User: The target is a response regulatory domain-containing protein from Candidatus Falkowbacteria.

Target sequence: MKEKKKANVLLVDSDKISLMYYGEILKNYFTNIYKTENGQSAKGIISQLEDKQACFDLAIIYNKLDDMPGQEICQLVRAKNQKAKIITVTTNPFSYKIANARAEGFDNYLLKPVTVQKFLEVIRD

Starting minibinder: SEDDRRLLKFMKAVKDAILKNKDDPDYVDEAAFRFFNYAENESKNEKLKKKAKKEMKEVLASL

Predicted complex (target, then binder):
């Protein structure tokens, strides 16, 4: 029997199918998963957790949000938890590598299409 | 089981998204990929998995 981690997970992506996909995979491993469709909603949830003296331990953020760069949300999550694992998702394999992700403050990246196996490898890394 | 309900809920969401976006083949392909990948890796109910995959293939064929 596998115990779920008591960690706060933030998902930020304007595509509802992406949020559902990542969320359904993560439900096997984590108890508190917050799905947000844009940067403003993500900021609101980060603030709500801070009011409860909590922060996010894991974040999956699409790098091209509708209202702001995903990097902005990454900076906010990192400011509240320097040990957070923050992963970006991108569609551009020719111009986006680990060095780009780390320069923007992310720990790693996922390239669409994201498989369950690759997702779990990156989350566990 | 809860895993079965989650698979069926995800299947419905993907089917609805594909039909809504049927004129965008890249979106359809990616949505379908996510469903098949999820079903193959996260469902342990082989009978339900086969039925759900068959239903998704029928939706794709109807486009």
């Amino acid at each position: 029997m596998k115990e779920k981690k008591k960690a706060n997970v933030l998902l930020v992506d304007s595509d509802k199918i992406s949020l559902m996909y990542y969320g359904e995979i993560l439900k096997n491993y984590f108890t508190n998963i917050y799905k947000t469709e844009n940067g403003q909603s993500a900021k609101g949830i980060i603030s709500q957790l801070e009011d409860k003296q909590a922060c996010f331990d894991l974040a999956i953020i699409y790098n091209k949000l509708d209202d702001m760069p995903g990097q902005e949300i990454c900076q906010l999550v990192r400011a509240k938890n320097q040990k957070a694992k923050i992963i970006t998702v991108t569609t551009n394999p020719f111009s986006y590598k680990i060095a780009n992700a780390r320069a923007e403050g992310f720990d790693n990246y996922l390239l669409k299409p994201v498989t369950v196996q690759k997702f779990l490898e990156v989350i566990r890394d | 089981s809860e895993d079965d309900r989650r698979l069926l809920k995800f299947m419905k969401a993907v089917k609805d998204a594909i039909l809504k976006n049927k004129d965008d083949p890249d979106y359809v392909d990616e949505a379908a990929f996510r469903f098949f990948n999820y079903a193959e890796n996260e469902s342990k109910n082989e009978k339900l998995k086969k039925k759900a995959k068959k239903e998704m293939k029928e939706v794709l064929a109807s486009l």

All structures and changes in binding discussed here are predictions, not measurements.

In trial 1, what do the binder mutations p.Ala17Tyr, p.Asn37Ser and p.Lys51Glu do?

Reply: Together they are expected to hurt. They add an aromatic ring to helix 1, shorten a polar side chain on helix 2 and reverse a charge on helix 3. Neither design has a reliable position on the target, so contacts cannot explain the result. The starting design remains the parent, meaning the best so far.

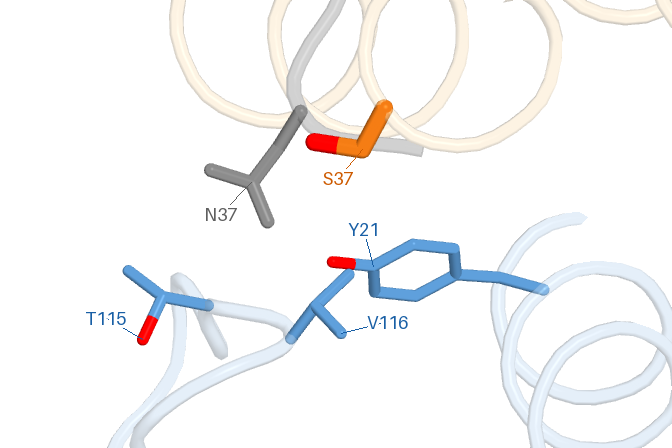
Binder mutation p.Asn37Ser, with the old side chain gray, the new one orange, and target Tyr21, Thr115 and Val116 blue. Only one of the repeated predictions is pictured each time, with dashes for its possible hydrogen bonds; the text follows the consensus of the predictions, so the two can differ.

User: Trial 2 combines p.Asp3Ser with p.Ala17Tyr and p.Asn37Ser. How does it fare?

Reply: It comes out behind in the prediction. Helix 1 loses a negative charge this time, but the binding mode is still uncertain, leaving the cause open.

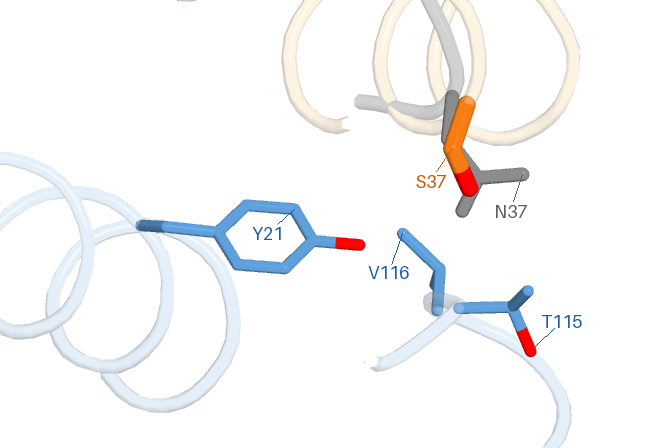
Binder p.Asn37Ser with target Tyr21, Thr115 and Val116.

User: What about p.Arg6Tyr, p.Glu30Thr and p.Tyr38Asp in trial 3?

Reply: This is expected to be a weaker binder than the parent. Charges disappear from helices 1 and 2, and an acid replaces a ring on helix 2, with no dependable contacts to interpret.

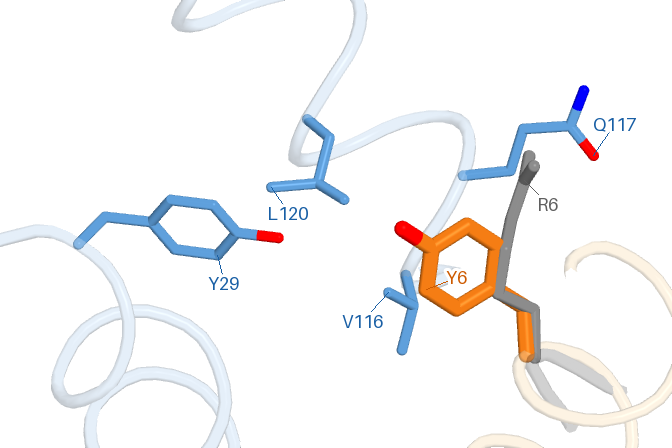
Binder p.Arg6Tyr with target Tyr29, Val116, Gln117 and Leu120, the old binder overlaid on the new pose.

User: And trial 4, with p.Phe10Leu, p.Ala13Phe and p.Tyr38Met?

Reply: The prediction puts it behind, so the parent stays. Redistributing hydrophobic bulk across helices 1 and 2 yields no clear interface from which to read a reason.

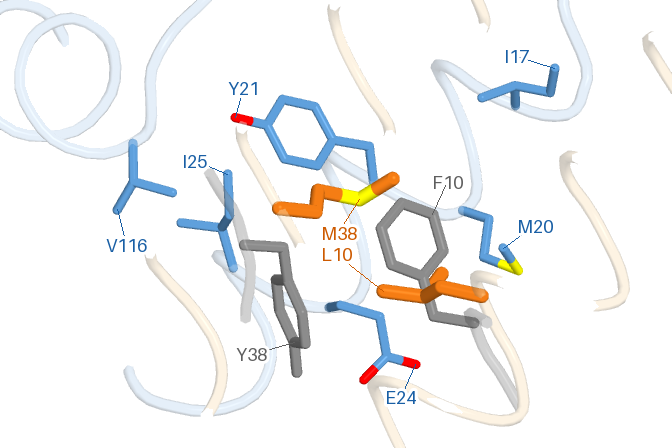
Binder p.Phe10Leu and p.Tyr38Met with target Ile17, Met20, Tyr21, Glu24, Ile25 and Val116.

User: Trial 5 pairs p.Ala17Tyr with p.Arg34Leu. What happens?

Reply: The pair is expected to help greatly, and this design becomes the parent. A defined interface appears where there was none: binder Tyr17 on helix 1 rests against target Ile17, and binder Leu34 on helix 2 meets target Ile17 and Tyr21. Leucine plausibly suits this hydrophobic patch better than arginine, whose charge is costly to bury. The tyrosine also appears in trials 1 and 2, which points toward the leucine, but neither mutation is tested alone.

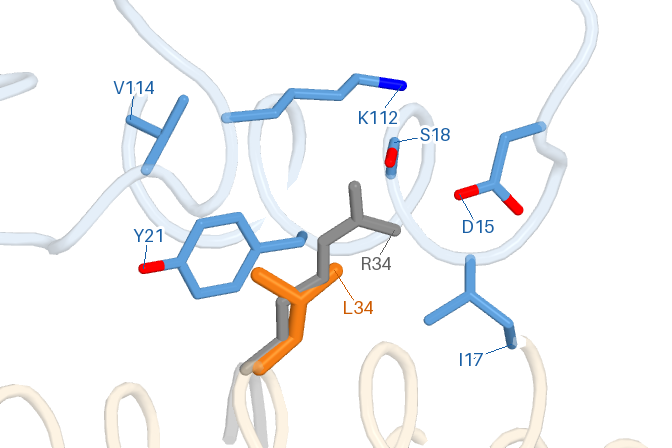
Binder p.Arg34Leu with target Asp15, Ile17, Ser18, Tyr21, Lys112 and Val114.

User: How do p.Arg6Ser, p.Glu30Asp and p.Leu34Glu do in trial 6?

Reply: They come out far behind in the prediction, and the binder loses its defined placement. In the parent, Arg6 forms a salt bridge with target Glu24 and hydrogen bonds to that residue's backbone and to target Asn28. Serine is probably too short to do the same. Binder position 30, near target Asp15 in the parent, stays acidic, while Glu34 puts a charge where leucine meets the hydrophobic patch. Any of these could contribute.

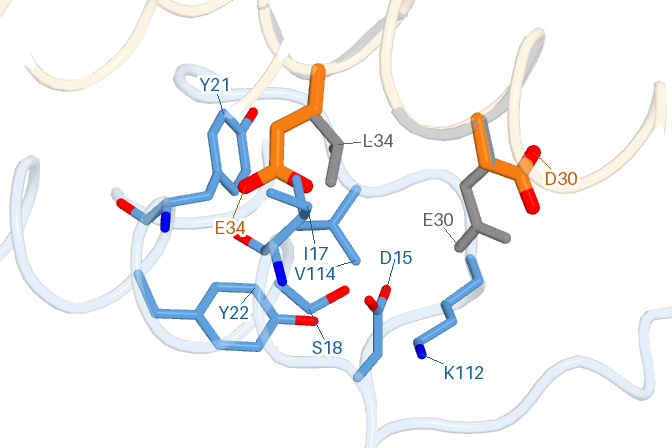
Binder p.Leu34Glu and p.Glu30Asp, overlaid on the parent's pose, with target Asp15, Ile17, Ser18, Tyr21, Tyr22, Lys112 and Val114.

User: Trial 7 makes p.Asp3Asn, p.Arg6Lys and p.Tyr17Lys, all on helix 1. What is the result?

Reply: A much weaker binder is expected, with no settled binding mode. The parent's Asp3 has no lasting target contact, so the other mutations are likelier causes. Lysine keeps the charge of binder Arg6 but lacks its broad hydrogen-bonding group, and at binder position 17 it removes the ring lying against target Ile17.

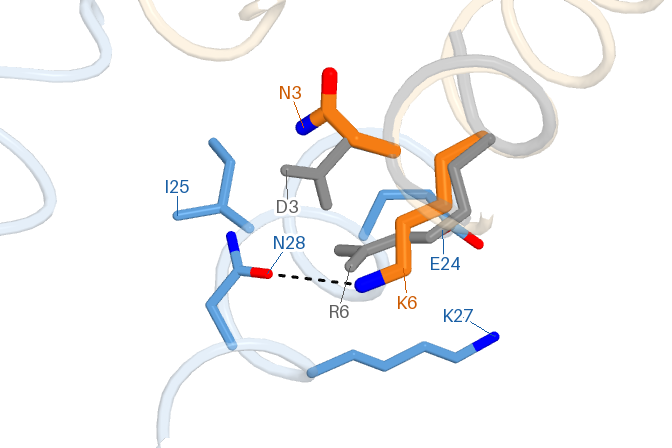
Binder p.Arg6Lys and p.Asp3Asn with target Glu24, Ile25, Lys27 and Asn28.

User: What comes of p.Ala31Glu and p.Tyr38Leu in trial 8?

Reply: They are expected to hurt badly. On the parent's helix 2, Ala31 only grazes target Ile17, while Tyr38 spreads across target Tyr21, Glu24 and Ile25. The variant cannot be placed reliably, perhaps because leucine covers less surface or because glutamate brings a charge beside a nonpolar side chain.

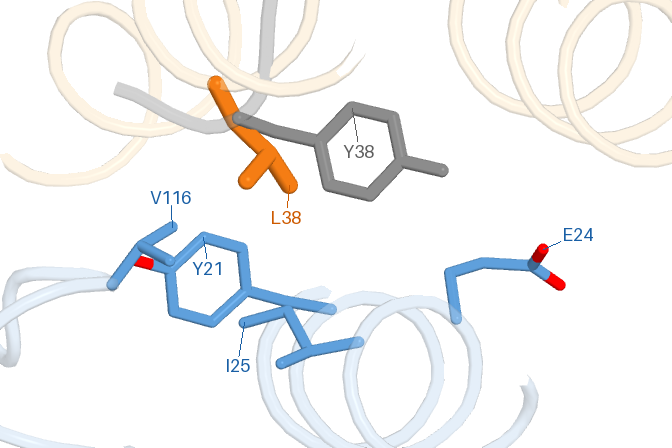
Binder p.Tyr38Leu, overlaid on the parent's pose, with target Tyr21, Glu24, Ile25 and Val116.

User: And p.Arg6Tyr, p.Ala13Glu and p.Leu34Glu in trial 9?

Reply: That variant falls far behind in the prediction, without a clear interface. It gives up the salt bridge from binder Arg6 and puts acids at nonpolar contacts: the parent's Ala13, on helix 1, touches target Met20, and its Leu34 touches target Ile17 and Tyr21. Burying a carboxylate at either spot is probably unfavorable.

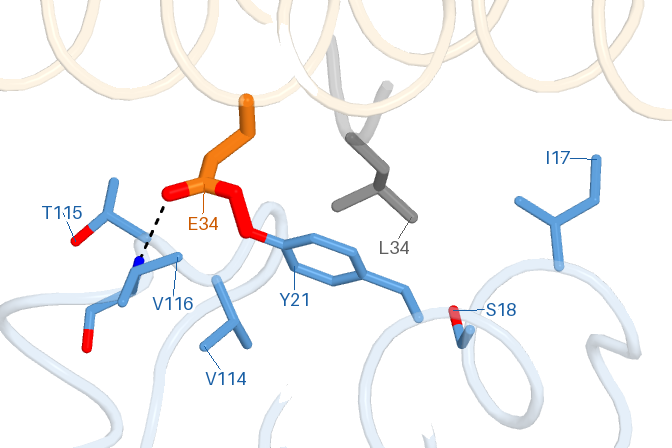
Binder p.Leu34Glu with target Ile17, Ser18, Tyr21, Val114, Thr115 and Val116.

User: Trial 10 has p.Val14Ile, p.Tyr38Met and p.Glu42Asp. How does it compare?

Reply: It is expected to be a far weaker binder, and its orientation becomes uncertain. The parent's Val14 on helix 1 contacts target Ile17, where extra bulk may crowd. Its Glu42 on helix 2 lies against target Ile25 and Val116 and hydrogen bonds to target Asn28, which aspartate may not reach. The ring of binder Tyr38 also goes, as in trial 8, suggesting that it matters.

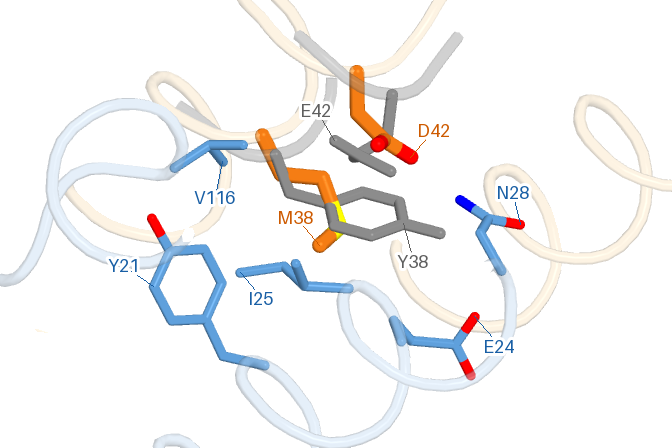
Binder p.Tyr38Met and p.Glu42Asp with target Tyr21, Glu24, Ile25, Asn28 and Val116.

User: What do p.Leu34Ala and p.Tyr38His do in trial 11?

Reply: The prediction leaves them far behind the parent. Binder Leu34 and Tyr38 both lean on target Tyr21, and with smaller replacements no dependable arrangement emerges. Alanine and the more polar histidine probably supply too little hydrophobic surface.

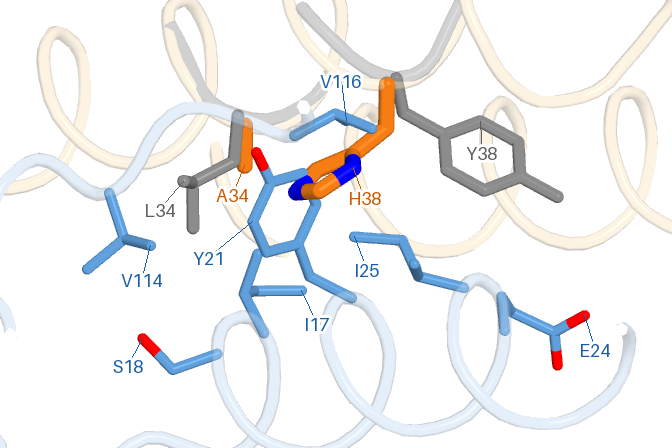
Binder p.Tyr38His and p.Leu34Ala, overlaid on the parent's pose, with target Ile17, Ser18, Tyr21, Glu24, Ile25, Val114 and Val116.

User: Trial 12 brings p.Ala13Leu, p.Tyr17Phe and p.Asn41Met. What follows?

Reply: These are expected to hurt greatly, leaving the interface unresolved. The parent's Ala13, Tyr17 and Asn41 touch target Met20, Ile17 and Val116, respectively. Leucine may overfill the alanine's space, while the other mutations remove a hydroxyl from helix 1 and an amide from helix 2. Making contacts more hydrophobic is not automatically favorable.

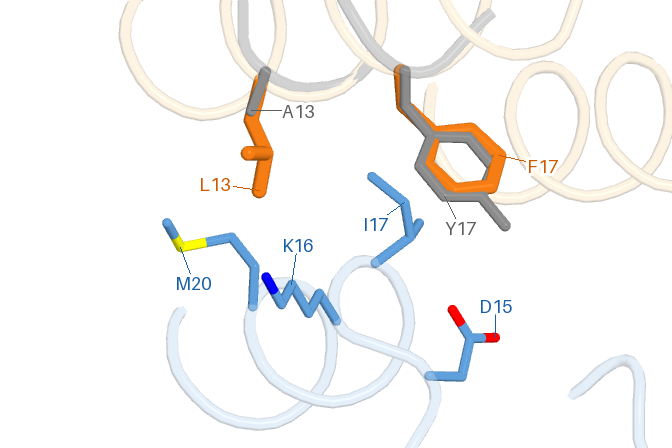
Binder p.Ala13Leu and p.Tyr17Phe with target Asp15, Lys16, Ile17 and Met20.

User: How about p.Asp3Ser, p.Leu19Lys and p.Met56Ile in trial 13?

Reply: This design comes out ahead in the prediction and becomes the parent. Binder positions 3 and 19 on helix 1 and 56 on helix 3 make no persistent target contact before or after, and binder Glu42 even loses its contact with target Val116. The contacts do not explain the gain, though an effect on the binder's fold or overall charge is possible.

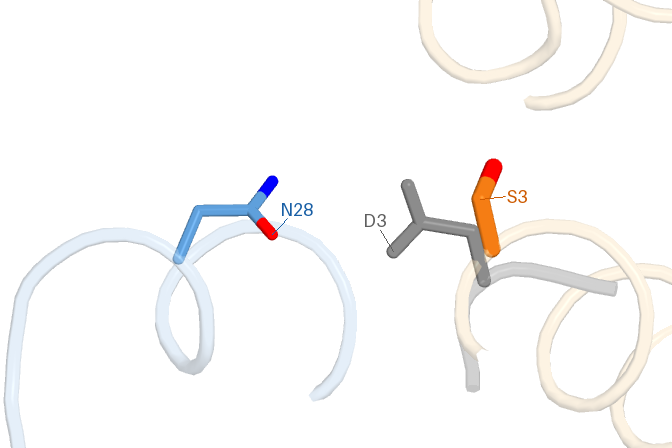
Binder p.Asp3Ser with target Asn28.

User: Trial 14 introduces p.Phe10Gln, p.Phe33Leu and p.Glu42Arg. Where does it land?

Reply: It lands far behind in the prediction, with no trustworthy placement. The parent's Phe10 on helix 1 nestles among target Ile17, Met20 and Tyr21, a setting that probably suits polar glutamine poorly. Its Phe33 on helix 2 covers target loop residues Pro113 and Thr115, and its Glu42 hydrogen bonds to target Asn28. The loss of the rings cannot be separated from the charge reversal.

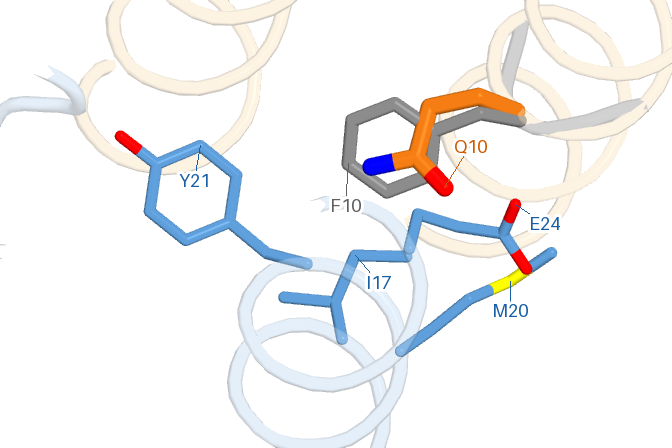
Binder p.Phe10Gln, overlaid on the parent's pose, with target Ile17, Met20, Tyr21 and Glu24.

User: What happens with p.Asn37Ser, p.Glu42Met and p.Lys57Arg in trial 15?

Reply: The result is expected to be a stronger binder, and all three carry forward. Binder Ser37 keeps the asparagine's hydrogen bonds to target Tyr21 and the backbone of target Val116, but no longer touches target Thr115. Binder Met42 trades the hydrogen bond to target Asn28 for contact with target Ile25 and Val116, while binder Arg57 on helix 3 stays off the interface. Matching flexible, nonpolar methionine to that hydrophobic surface is a plausible reason, although it is not isolated.

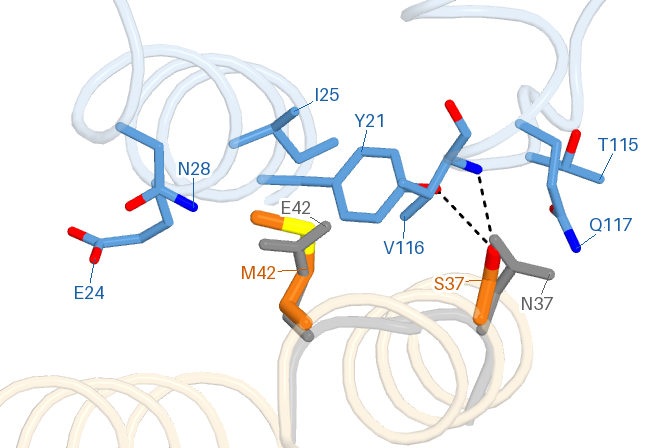
Binder p.Asn37Ser and p.Glu42Met with target Tyr21, Glu24, Ile25, Asn28, Thr115, Val116 and Gln117.

User: Trial 16 puts p.Phe33His, p.Leu34Ile and p.Asn41Gln on helix 2. What is the effect?

Reply: The set is expected to hurt severely, and the binding mode becomes unclear. Histidine may cover target Pro113 and Thr115 less well than phenylalanine, and isoleucine changes the shape facing target Tyr21. The parent's Asn41 touches target Val116 and hydrogen bonds to target Gln117, a fit that longer glutamine could upset.

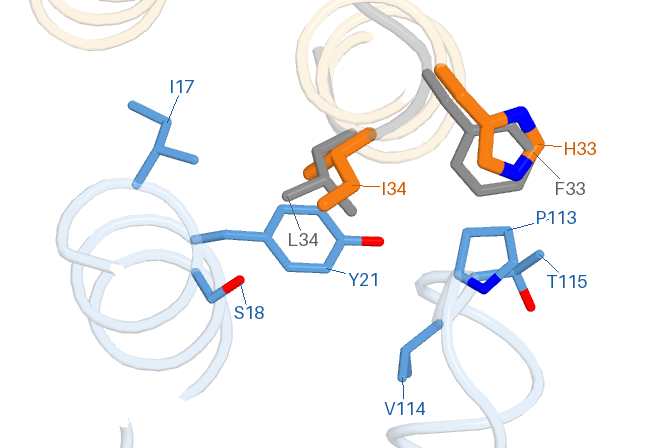
Binder p.Leu34Ile and p.Phe33His, overlaid on the parent's pose, with target Ile17, Ser18, Tyr21, Pro113, Val114 and Thr115.

User: And p.Leu34Met with p.Asn41Glu in trial 17?

Reply: They come out about level in the prediction, so the parent stays. Its Leu34 now contacts only target Tyr21, whereas Met34 also reaches target Ile17 and Ser18. Binder Glu41 still touches target Val116 but loses the hydrogen bond to target Gln117. Elsewhere, binder Glu30 gains a salt bridge with target Lys112, and binder Lys9 no longer sits near the like charge of target Lys27. Gains and losses may cancel.

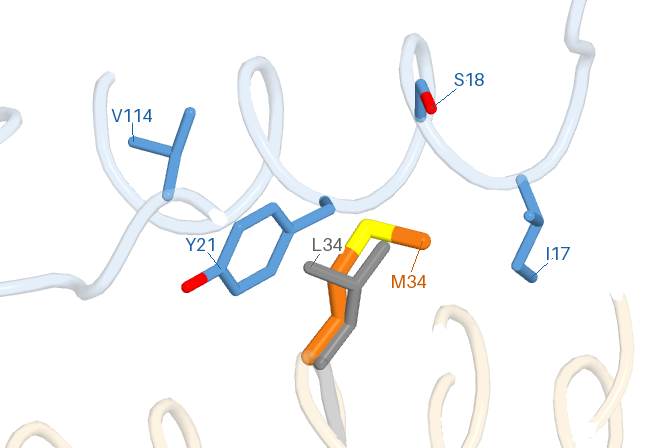
Binder p.Leu34Met with target Ile17, Ser18, Tyr21 and Val114.

User: How do p.Ala13Ser and p.Leu34Ile fare in trial 18?

Reply: A weaker binder is expected, and neither is kept. Binder Ser13 still touches target Met20, Ile34 meets target Ile17 as well as Tyr21, and binder Tyr17 gains packing against target Asp15. However, binder Ser37 loses its hydrogen bond to target Tyr21, and binder Lys9 parts from target Met20 and Lys27. Serine's polarity or isoleucine's branching near the backbone may disturb the fit.

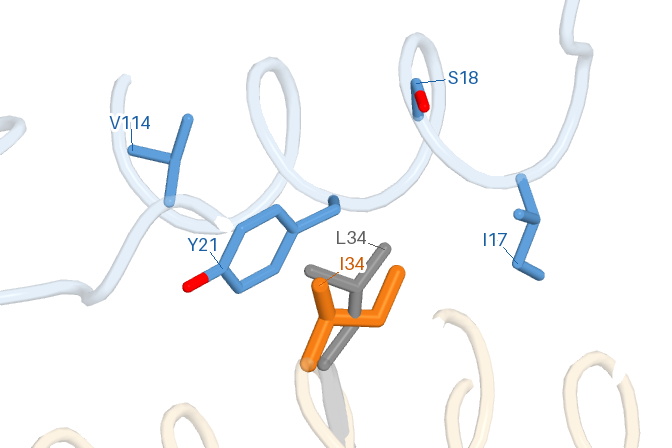
Binder p.Leu34Ile with target Ile17, Ser18, Tyr21 and Val114.

User: Which design is best overall?

Reply: The design from trial 15, which has a confidently modelled interface and is expected to be a far stronger binder than the start. It carries p.Asp3Ser, p.Ala17Tyr, p.Leu19Lys, p.Arg34Leu, p.Asn37Ser, p.Glu42Met, p.Met56Ile and p.Lys57Arg.

Final sequence: SESDRRLLKFMKAVKDYIKKNKDDPDYVDEAAFLFFSYAENMSKNEKLKKKAKKEIREVLASL

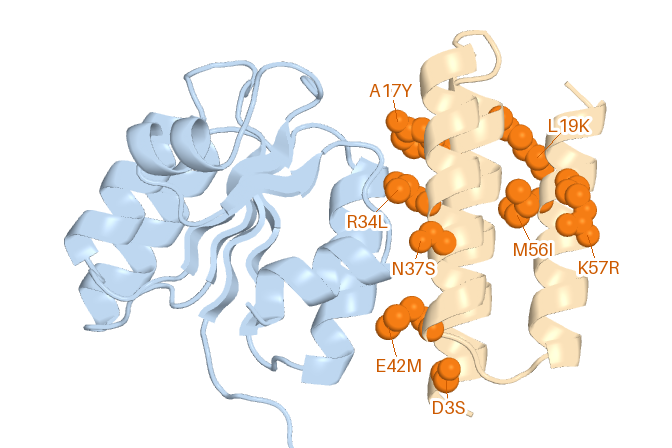
The whole final complex, with the target pale blue, the binder pale orange and side chains that differ from the start as orange spheres.

User: What does this target want from a binder?

Reply: The predictions favor a closely fitted hydrophobic face on binder helices 1 and 2, covering target Ile17, Met20, Tyr21, Ile25 and Val116 and the loop at Pro113 and Thr115. On the binder, that means aromatic rings at 10, 17, 33 and 38, compact Ala13 and Val14, methionine at 42 and leucine at 34, where methionine also appears tolerated.

They also favor polar partners around that face: binder Arg6 for target Glu24 and Asn28, binder Tyr17 for target Asp15, serine or asparagine at binder position 37 for target Tyr21 and the Val116 backbone, and binder Asn41 for target Gln117.

They disfavor designs with a charge at binder positions 13, 17, 31 or 34, alanine or isoleucine at 34, or replacements for Arg6 and the interface rings. Because every trial combines mutations, these preferences for single positions remain inferences.